# Nanobody variants against a STAS-like domain-containing protein

The target is a STAS-like domain-containing protein from Actinomycetes.

Target sequence: MSKSTRGRLVLRRHIKVVEYAGTFAENKDAAAVIRDTWLLPALKRSADEVEMDFENVEYATQSFIHAMLAKVIRTNGEWLDLITFSNCSDAVQGIIEIVVDYAQETD

Starting nanobody, numbered sequentially along the chain: EVQLVESGGGQVETGGSLRLSCQASGSTSRIRSYAWFRQRPGKEREFVATIMSRVPIVTYGSSVKGRFTISRDNAKSTVYLQMNSLKPEDTAVYYCYAEMPNGESWGQGTQVTVSS

Predicted complex (target, then binder):
């Protein structure tokens, strides 16, 4: 049962990245699974809020983060208002910032 | 140069939910991050949650993690705090905060009261 307004009971998606990619997130196929199974459906279907939880992810490669996020951001940049990134190490935060910046550039 | 106005406070029973909003105005494109702080009766102001403006990286205080969710809508220069599973200990004045390269701004605060 999903609610569309933020003032009511809201069903939010909580994606634990470590469960798909391990402590060292590098596998682009795992990133695509997260993107296509959880992230895109939640955003497209009901504009659900999504928490991307990086607890226990010590490092993530730029290619992993790009595979997970770039298409999402290029499809609709406003979806960043529905996504949060939690429990990020400094290294992971830095990579996310780089990928988001490049994905938002206008060519 | 940035002004912040909170809304959404009020009274609610233990276990209930409230959603706070904070509208930013002025030079909002310079805001690097938003945060919520609270001041419980007789206590110093304490950190609740923060979200970066450009990239929505979030951090929560340990007492609210899992129950509160911060989010933002950059097009509206608005930050939100969804508070679920509220406890009497969450009773406080909640303040919106914004950080800029050359300073910071605080809102006026909104009272949240959680009755047992």
């Amino acid at each position: 049962m999903s609610k569309s307004t933020r003032g009511r009971l809201v069903l939010r998606r909580h994606i634990k990245v470590v469960e798909y990619a391990g402590t060292f997130a590098e596998n682009k196929d795992a990133a695509a699974v997260i993107r296509d199974t959880w992230l895109l459906p939640a955003l497209k279907r009901s504009a659900d809020e999504v928490e991307m939880d990086f607890e226990n992810v010590e490092y993530a490669t730029q290619s992993f983060i790009h595979a997970m996020l770039a298409k999402v951001i290029r499809t609709n940049g406003e979806w960043l208002d529905l996504i949060t990134f939690s429990n990020c190490s400094d290294a992971v935060q830095g990579i996310i910032e780089i990928v988001v910046d490049y994905a938002q550039e206008t060519d | 140069e940035v002004q912040l106005v909170e809304s959404g406070g009020g009274q609610v029973e233990t276990g209930g939910s409230l959603r706070l909003s904070c509208q930013a105005s002025g030079s909002t494109s310079r805001i690097r991050s938003y945060a919520w702080f609270r001041q419980r009766p007789g206590k110093e102001r304490e950190f609740v949650a923060t979200i970066m403006s450009r990239v929505p990286i979030v951090t929560y205080g340990s007492s609210v993690k899992g129950r509160f969710t911060i989010s933002r809508d950059n097009a509206k220069s608005t930050v939100y705090l969804q508070m679920n599973s509220l406890k009497p200990e969450d009773t406080a004045v909640y303040y919106c905060y914004a950080e800029m390269p050359n300073g910071e701004s605080w809102g006026q605060g909104t009272q949240v009261t959680v009755s047992s």

All structures and changes in binding described here are computed predictions, not measurements.

## 1. P56Y and I57N

Both changes fall in the binder's CDR2. P56 lies against target L80, I83, T84 and F85 and shares a backbone hydrogen bond with F85, while I57 touches target F85 and Q93.

Predicted affinity falls sharply from that of the starting design, which remains the incumbent. The variant cannot be placed reliably on the target. Either the bulky tyrosine or the polar asparagine could be responsible.

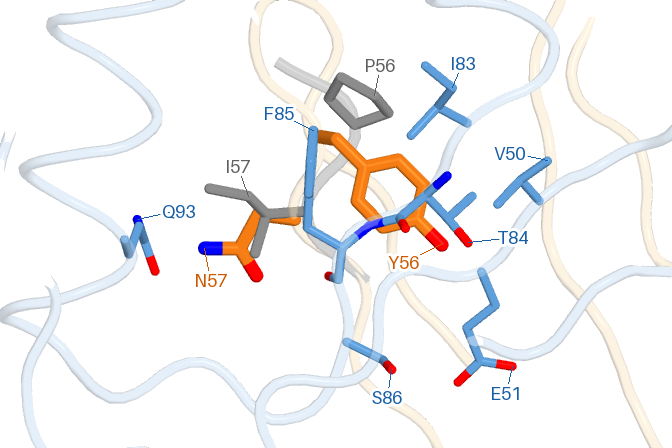
P56Y and I57N overlaid on the earlier pose near target I83, T84, F85 and Q93, with old side chains gray, new ones orange and target residues blue. Each close-up shows one of several predicted models, with close polar atoms joined by dashes; the discussion ignores those that don't recur across predictions.

## 2. R54N and I57T

Binder R54, also in CDR2, forms salt bridges with target E97 and D101. It becomes asparagine, and I57, next to target F85 and Q93, becomes threonine.

This variant is expected to be a much weaker binder, and no dependable pose emerges. It gives up a positive charge and some hydrophobic surface together, so their costs cannot be separated here.

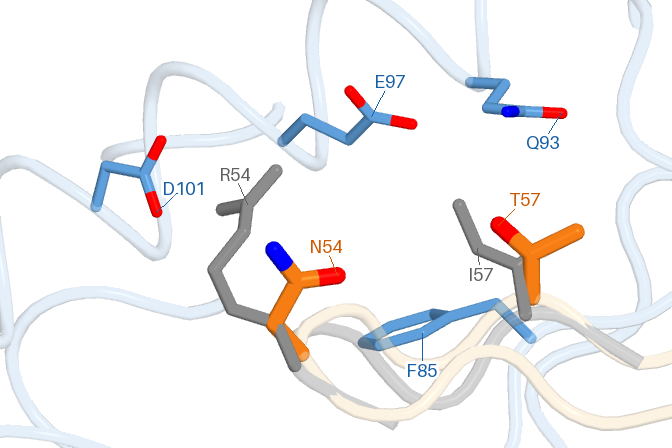
R54N and I57T overlaid on the earlier pose, with target F85, Q93, E97 and D101.

## 3. R54G

Glycine removes the binder side chain that pairs with target E97 and D101.

The modelled interface deteriorates severely, leaving the binding position uncertain. The starting design probably depends on a positive charge facing this acidic patch, though glycine may also loosen the loop.

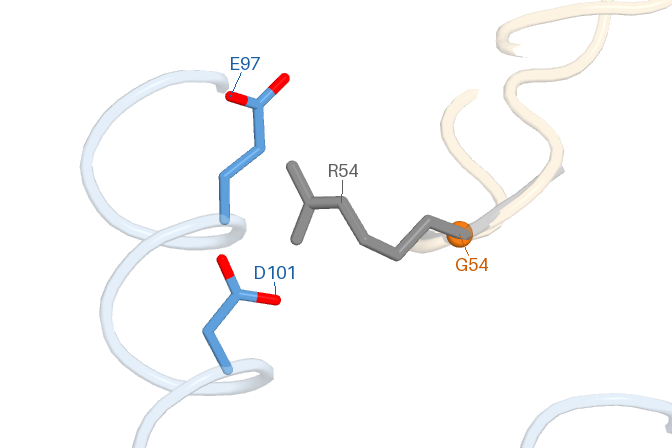
R54G with target E97 and D101.

## 4. P56Q

Glutamine replaces the binder proline that rests against target L80, I83, T84 and F85.

Predicted affinity rises, and the variant becomes the incumbent. Q56 keeps the backbone bond to target F85, touches D81, and hydrogen-bonds to the backbone of L80, D81 and I83. Binder I57 gains contact with target I96. Binder V55 loses target E97, T69 loses target R12, and R72 loses its hydrogen bond to target L80. The likely benefit is that an amide can satisfy exposed backbone groups that a proline ring can only cover.

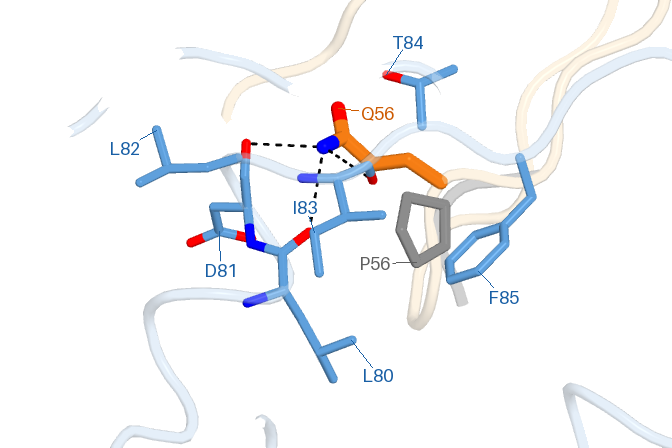
P56Q with the target stretch from L80 to F85.

## 5. V58I

Binder V58, in CDR2, sits against target T84 and S86, and its backbone hydrogen-bonds to that of F85. Isoleucine adds one carbon.

The result is expected to be a weaker binder than the incumbent. I58 keeps the backbone bond and the contact with target T84 but loses S86. The space over this target strand seems to suit the shorter valine.

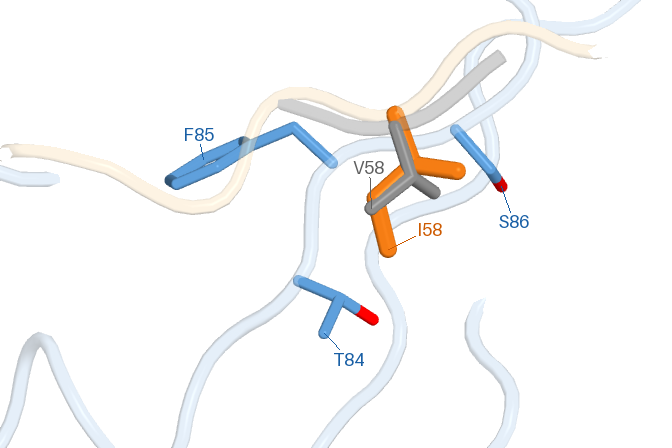
V58I with target T84, F85 and S86.

## 6. I57P

In the incumbent, binder I57 nestles among target F85, C88, Q93 and I96. The change puts proline there.

Predicted affinity drops steeply, and no convincing pose is found. Proline probably fills the site poorly, and it may distort the binder backbone between residues 56 and 58, both of which bond to target F85.

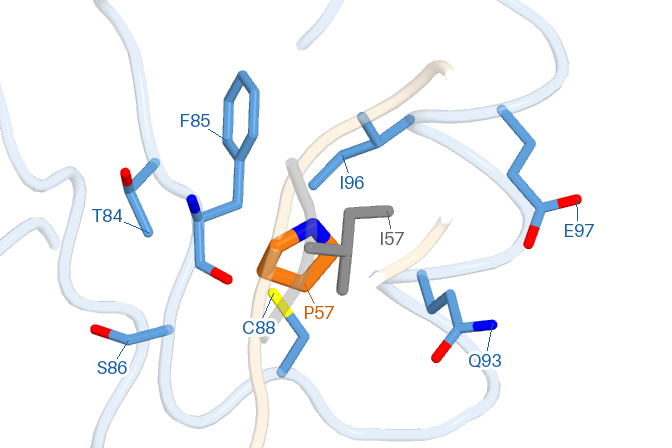
I57P overlaid on the earlier pose, with target F85, C88, Q93 and I96.

## 7. M52K

Binder M52, in CDR2, touches target Q93 and E97. Lysine is similarly long and flexible but carries a positive charge.

The modelled interface improves, so M52K joins P56Q in the incumbent. K52 still lies against target E97 and now forms a salt bridge with it. Its contact with Q93 goes, as does that of binder V55 with target V100. Pairing the glutamate with an opposite charge plausibly outweighs these losses.

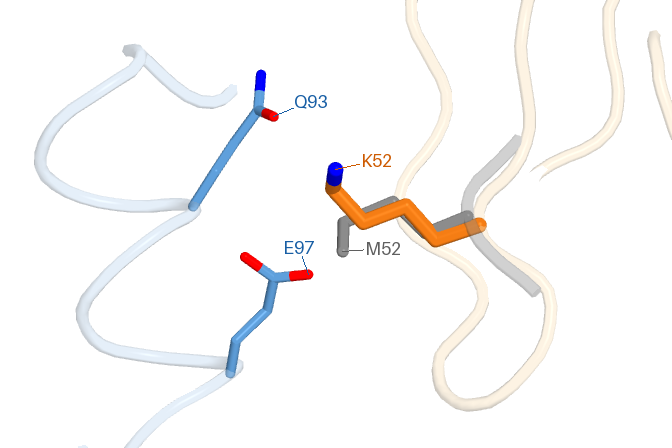
M52K with target Q93 and E97.

## 8. T59K

Binder T59, in CDR2, only grazes target Q93. It is changed to lysine.

Predicted affinity is essentially unchanged, and the incumbent keeps its threonine. K59 does form a salt bridge with target D90. The pairing may just repay the cost of partly stripping water from the charges and restraining a flexible side chain.

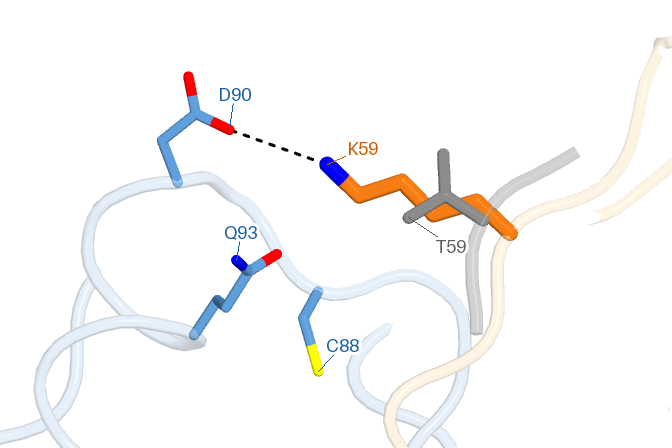
T59K with target C88, D90 and Q93.

## 9. T28V and Q56N

Binder T28, in CDR1, has no persistent contact with the target. Q56 hydrogen-bonds to the backbone of target L80, D81, I83 and F85 and touches T84.

With both changes, the design is expected to be a stronger binder, and it takes over as the incumbent. V28 also stays clear of the target. N56 retains the glutamine's contacts except the bond to L80, while binder R54 loses its salt bridge with target D101. A shorter amide might be easier to hold in place, but neither change is tested alone and the contacts do not explain the gain.

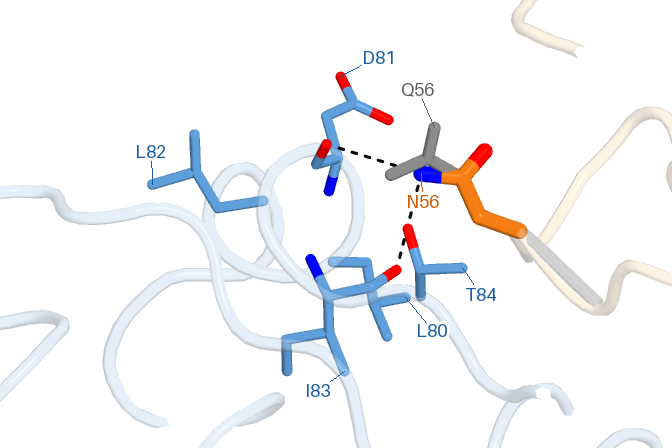
Q56N with target L80, D81, L82, I83 and T84.

## 10. N56Y

Tyrosine replaces the binder asparagine, which bonds to the backbone of target D81, I83 and F85 and lies against T84.

The modelled interface deteriorates markedly. Y56 keeps its contacts with target T84 and F85 but loses the bonds to D81 and I83, and the pose shifts. Binder R72, in the framework, loses its salt bridge with target D81. New contacts of binder V55 with target V100 and I57 with target C88 do not compensate. The ring seems too bulky for a site that accommodates proline and prefers an amide.

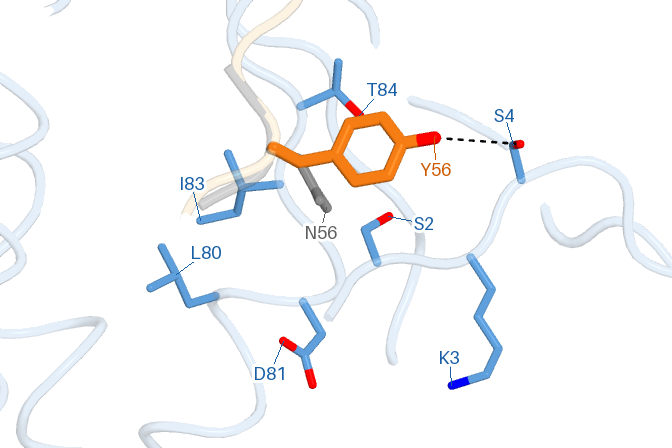
N56Y with target L80, D81, I83 and T84.

## 11. I57T

Binder I57 now contacts target F85, Q93 and I96. Threonine is tried again, this time alone.

Predicted affinity falls a long way, and the variant has no trustworthy pose. Threonine branches as isoleucine does but is smaller and carries a hydroxyl, which likely suits the nonpolar surfaces of target F85 and I96 poorly.

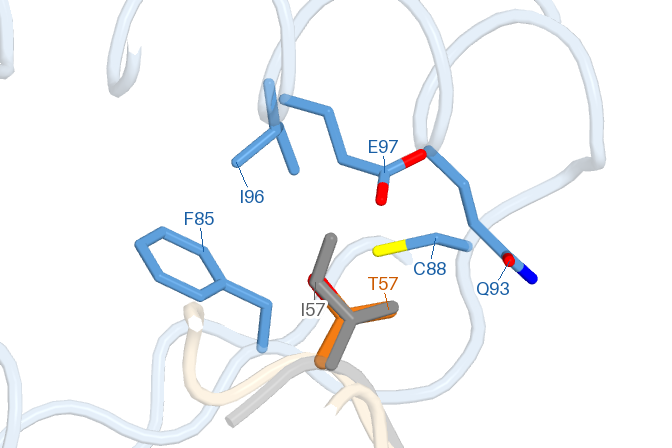
I57T overlaid on the earlier pose, with target F85, Q93 and I96.

## 12. I57L

Leucine, an isomer of isoleucine, takes its place on the binder against target F85, Q93 and I96.

This variant is expected to bind more weakly than the incumbent. L57 keeps those contacts and also reaches target C88 and E97, so lost contacts are not the explanation. Hydrophobic character may preserve the pose, while isoleucine's branching close to the backbone may give the better fit.

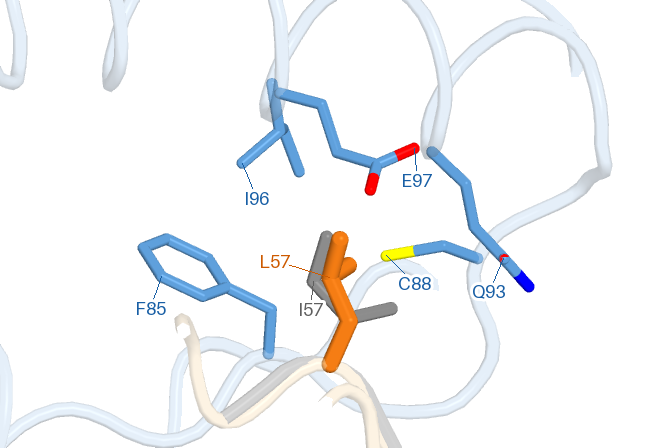
I57L with target F85, C88, Q93, I96 and E97.

## 13. V55L

Binder V55, in CDR2, rests against target F85. Leucine extends the side chain.

The modelled interface deteriorates, and valine stays. L55 leaves target F85 for L80, E97 and V100, and binder K52 no longer lies snugly against E97. The longer side chain may give up a useful aromatic contact while crowding the lysine.

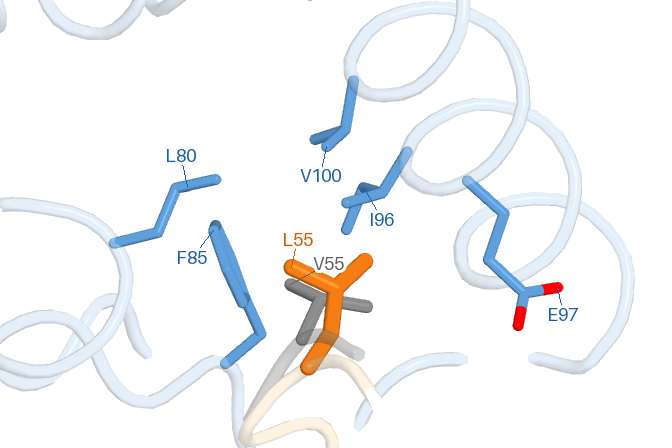
V55L with target L80, F85, E97 and V100.

## 14. V58Y

Tyrosine replaces the binder valine that lies over target T84 and S86 and bonds to the F85 backbone.

A large fall in predicted affinity follows, with no reliable placement on the target. A ring probably cannot fit where the two backbones run so close together.

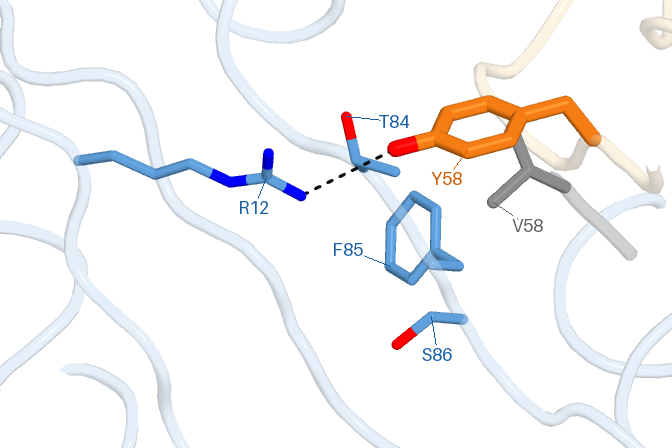
V58Y with target R12, T84, F85 and S86.

## 15. V58L

The same binder valine, beside target T84, F85 and S86, becomes leucine.

The variant is expected to be a far weaker binder. Like isoleucine, L58 keeps target T84 and the F85 backbone bond but loses S86. The salt bridge between binder R72 and target D81 also disappears. Leucine is larger than valine and lacks the beta-branching that favors an extended backbone, which may be why it fares worse than isoleucine.

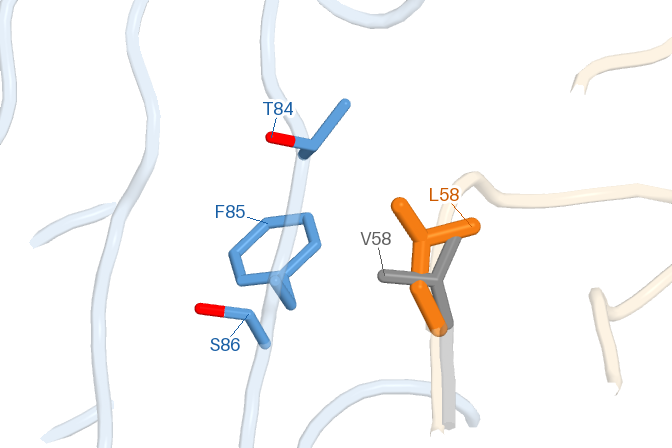
V58L with target T84, F85 and S86.

## 16. I57F and V58L

Phenylalanine replaces binder I57, which touches target F85, Q93 and I96. Leucine replaces V58, which lies along target T84, F85 and S86.

The modelled interface deteriorates greatly, and the pose is unresolved. V58L is already very costly alone, so the phenylalanine's own effect remains unknown.

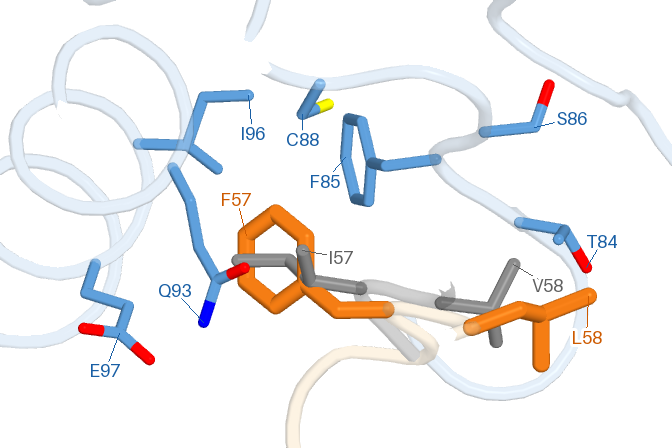
I57F and V58L overlaid on the earlier pose, with target T84, F85, S86, Q93 and I96.

## What the predictions favor

The best design is variant 9, which differs from the start by T28V, M52K and P56N. Its interface is modelled with confidence, and its predicted affinity is far higher than the starting design's.

Final sequence: EVQLVESGGGQVETGGSLRLSCQASGSVSRIRSYAWFRQRPGKEREFVATIKSRVNIVTYGSSVKGRFTISRDNAKSTVYLQMNSLKPEDTAVYYCYAEMPNGESWGQGTQVTVSS

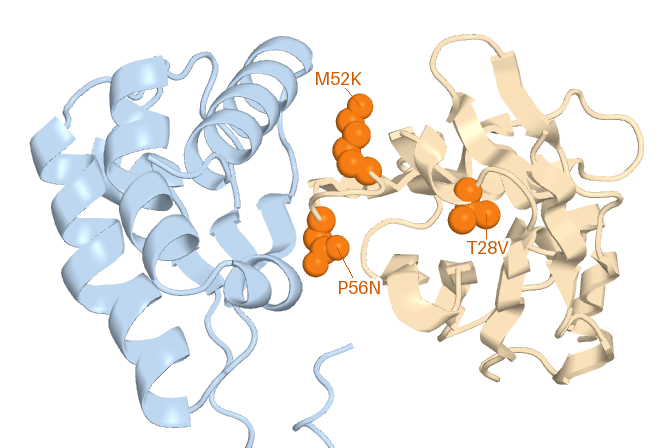
The final complex, with the target pale blue, the binder pale orange and the side chains that differ from the start as orange spheres.

The predictions favor a CDR2 that runs along the target strand from I83 to S86, with binder residues 56 and 58 bonding backbone to backbone with F85. Position 56 does best with an amide side chain that reaches the backbone of target D81 and I83. The hydrophobic contacts call for closely fitting, beta-branched residues: valine at 55 against target F85, isoleucine at 57 against F85, Q93 and I96, and valine at 58 over T84 and S86.

Near target E97, positive charge is favored, notably lysine at binder position 52. R54 matters in the starting design and is retained, although its salt bridges are not among the final contacts. Around this core, binder R72 pairs with target D81, K65 hydrogen-bonds to target N87, and T59 to target Q93.

The changes to avoid are tyrosine at 56, proline or a small polar residue at 57, leucine at 55 or 57, and larger side chains at 58. Extra contacts, even a salt bridge to target D90, do not by themselves raise predicted affinity.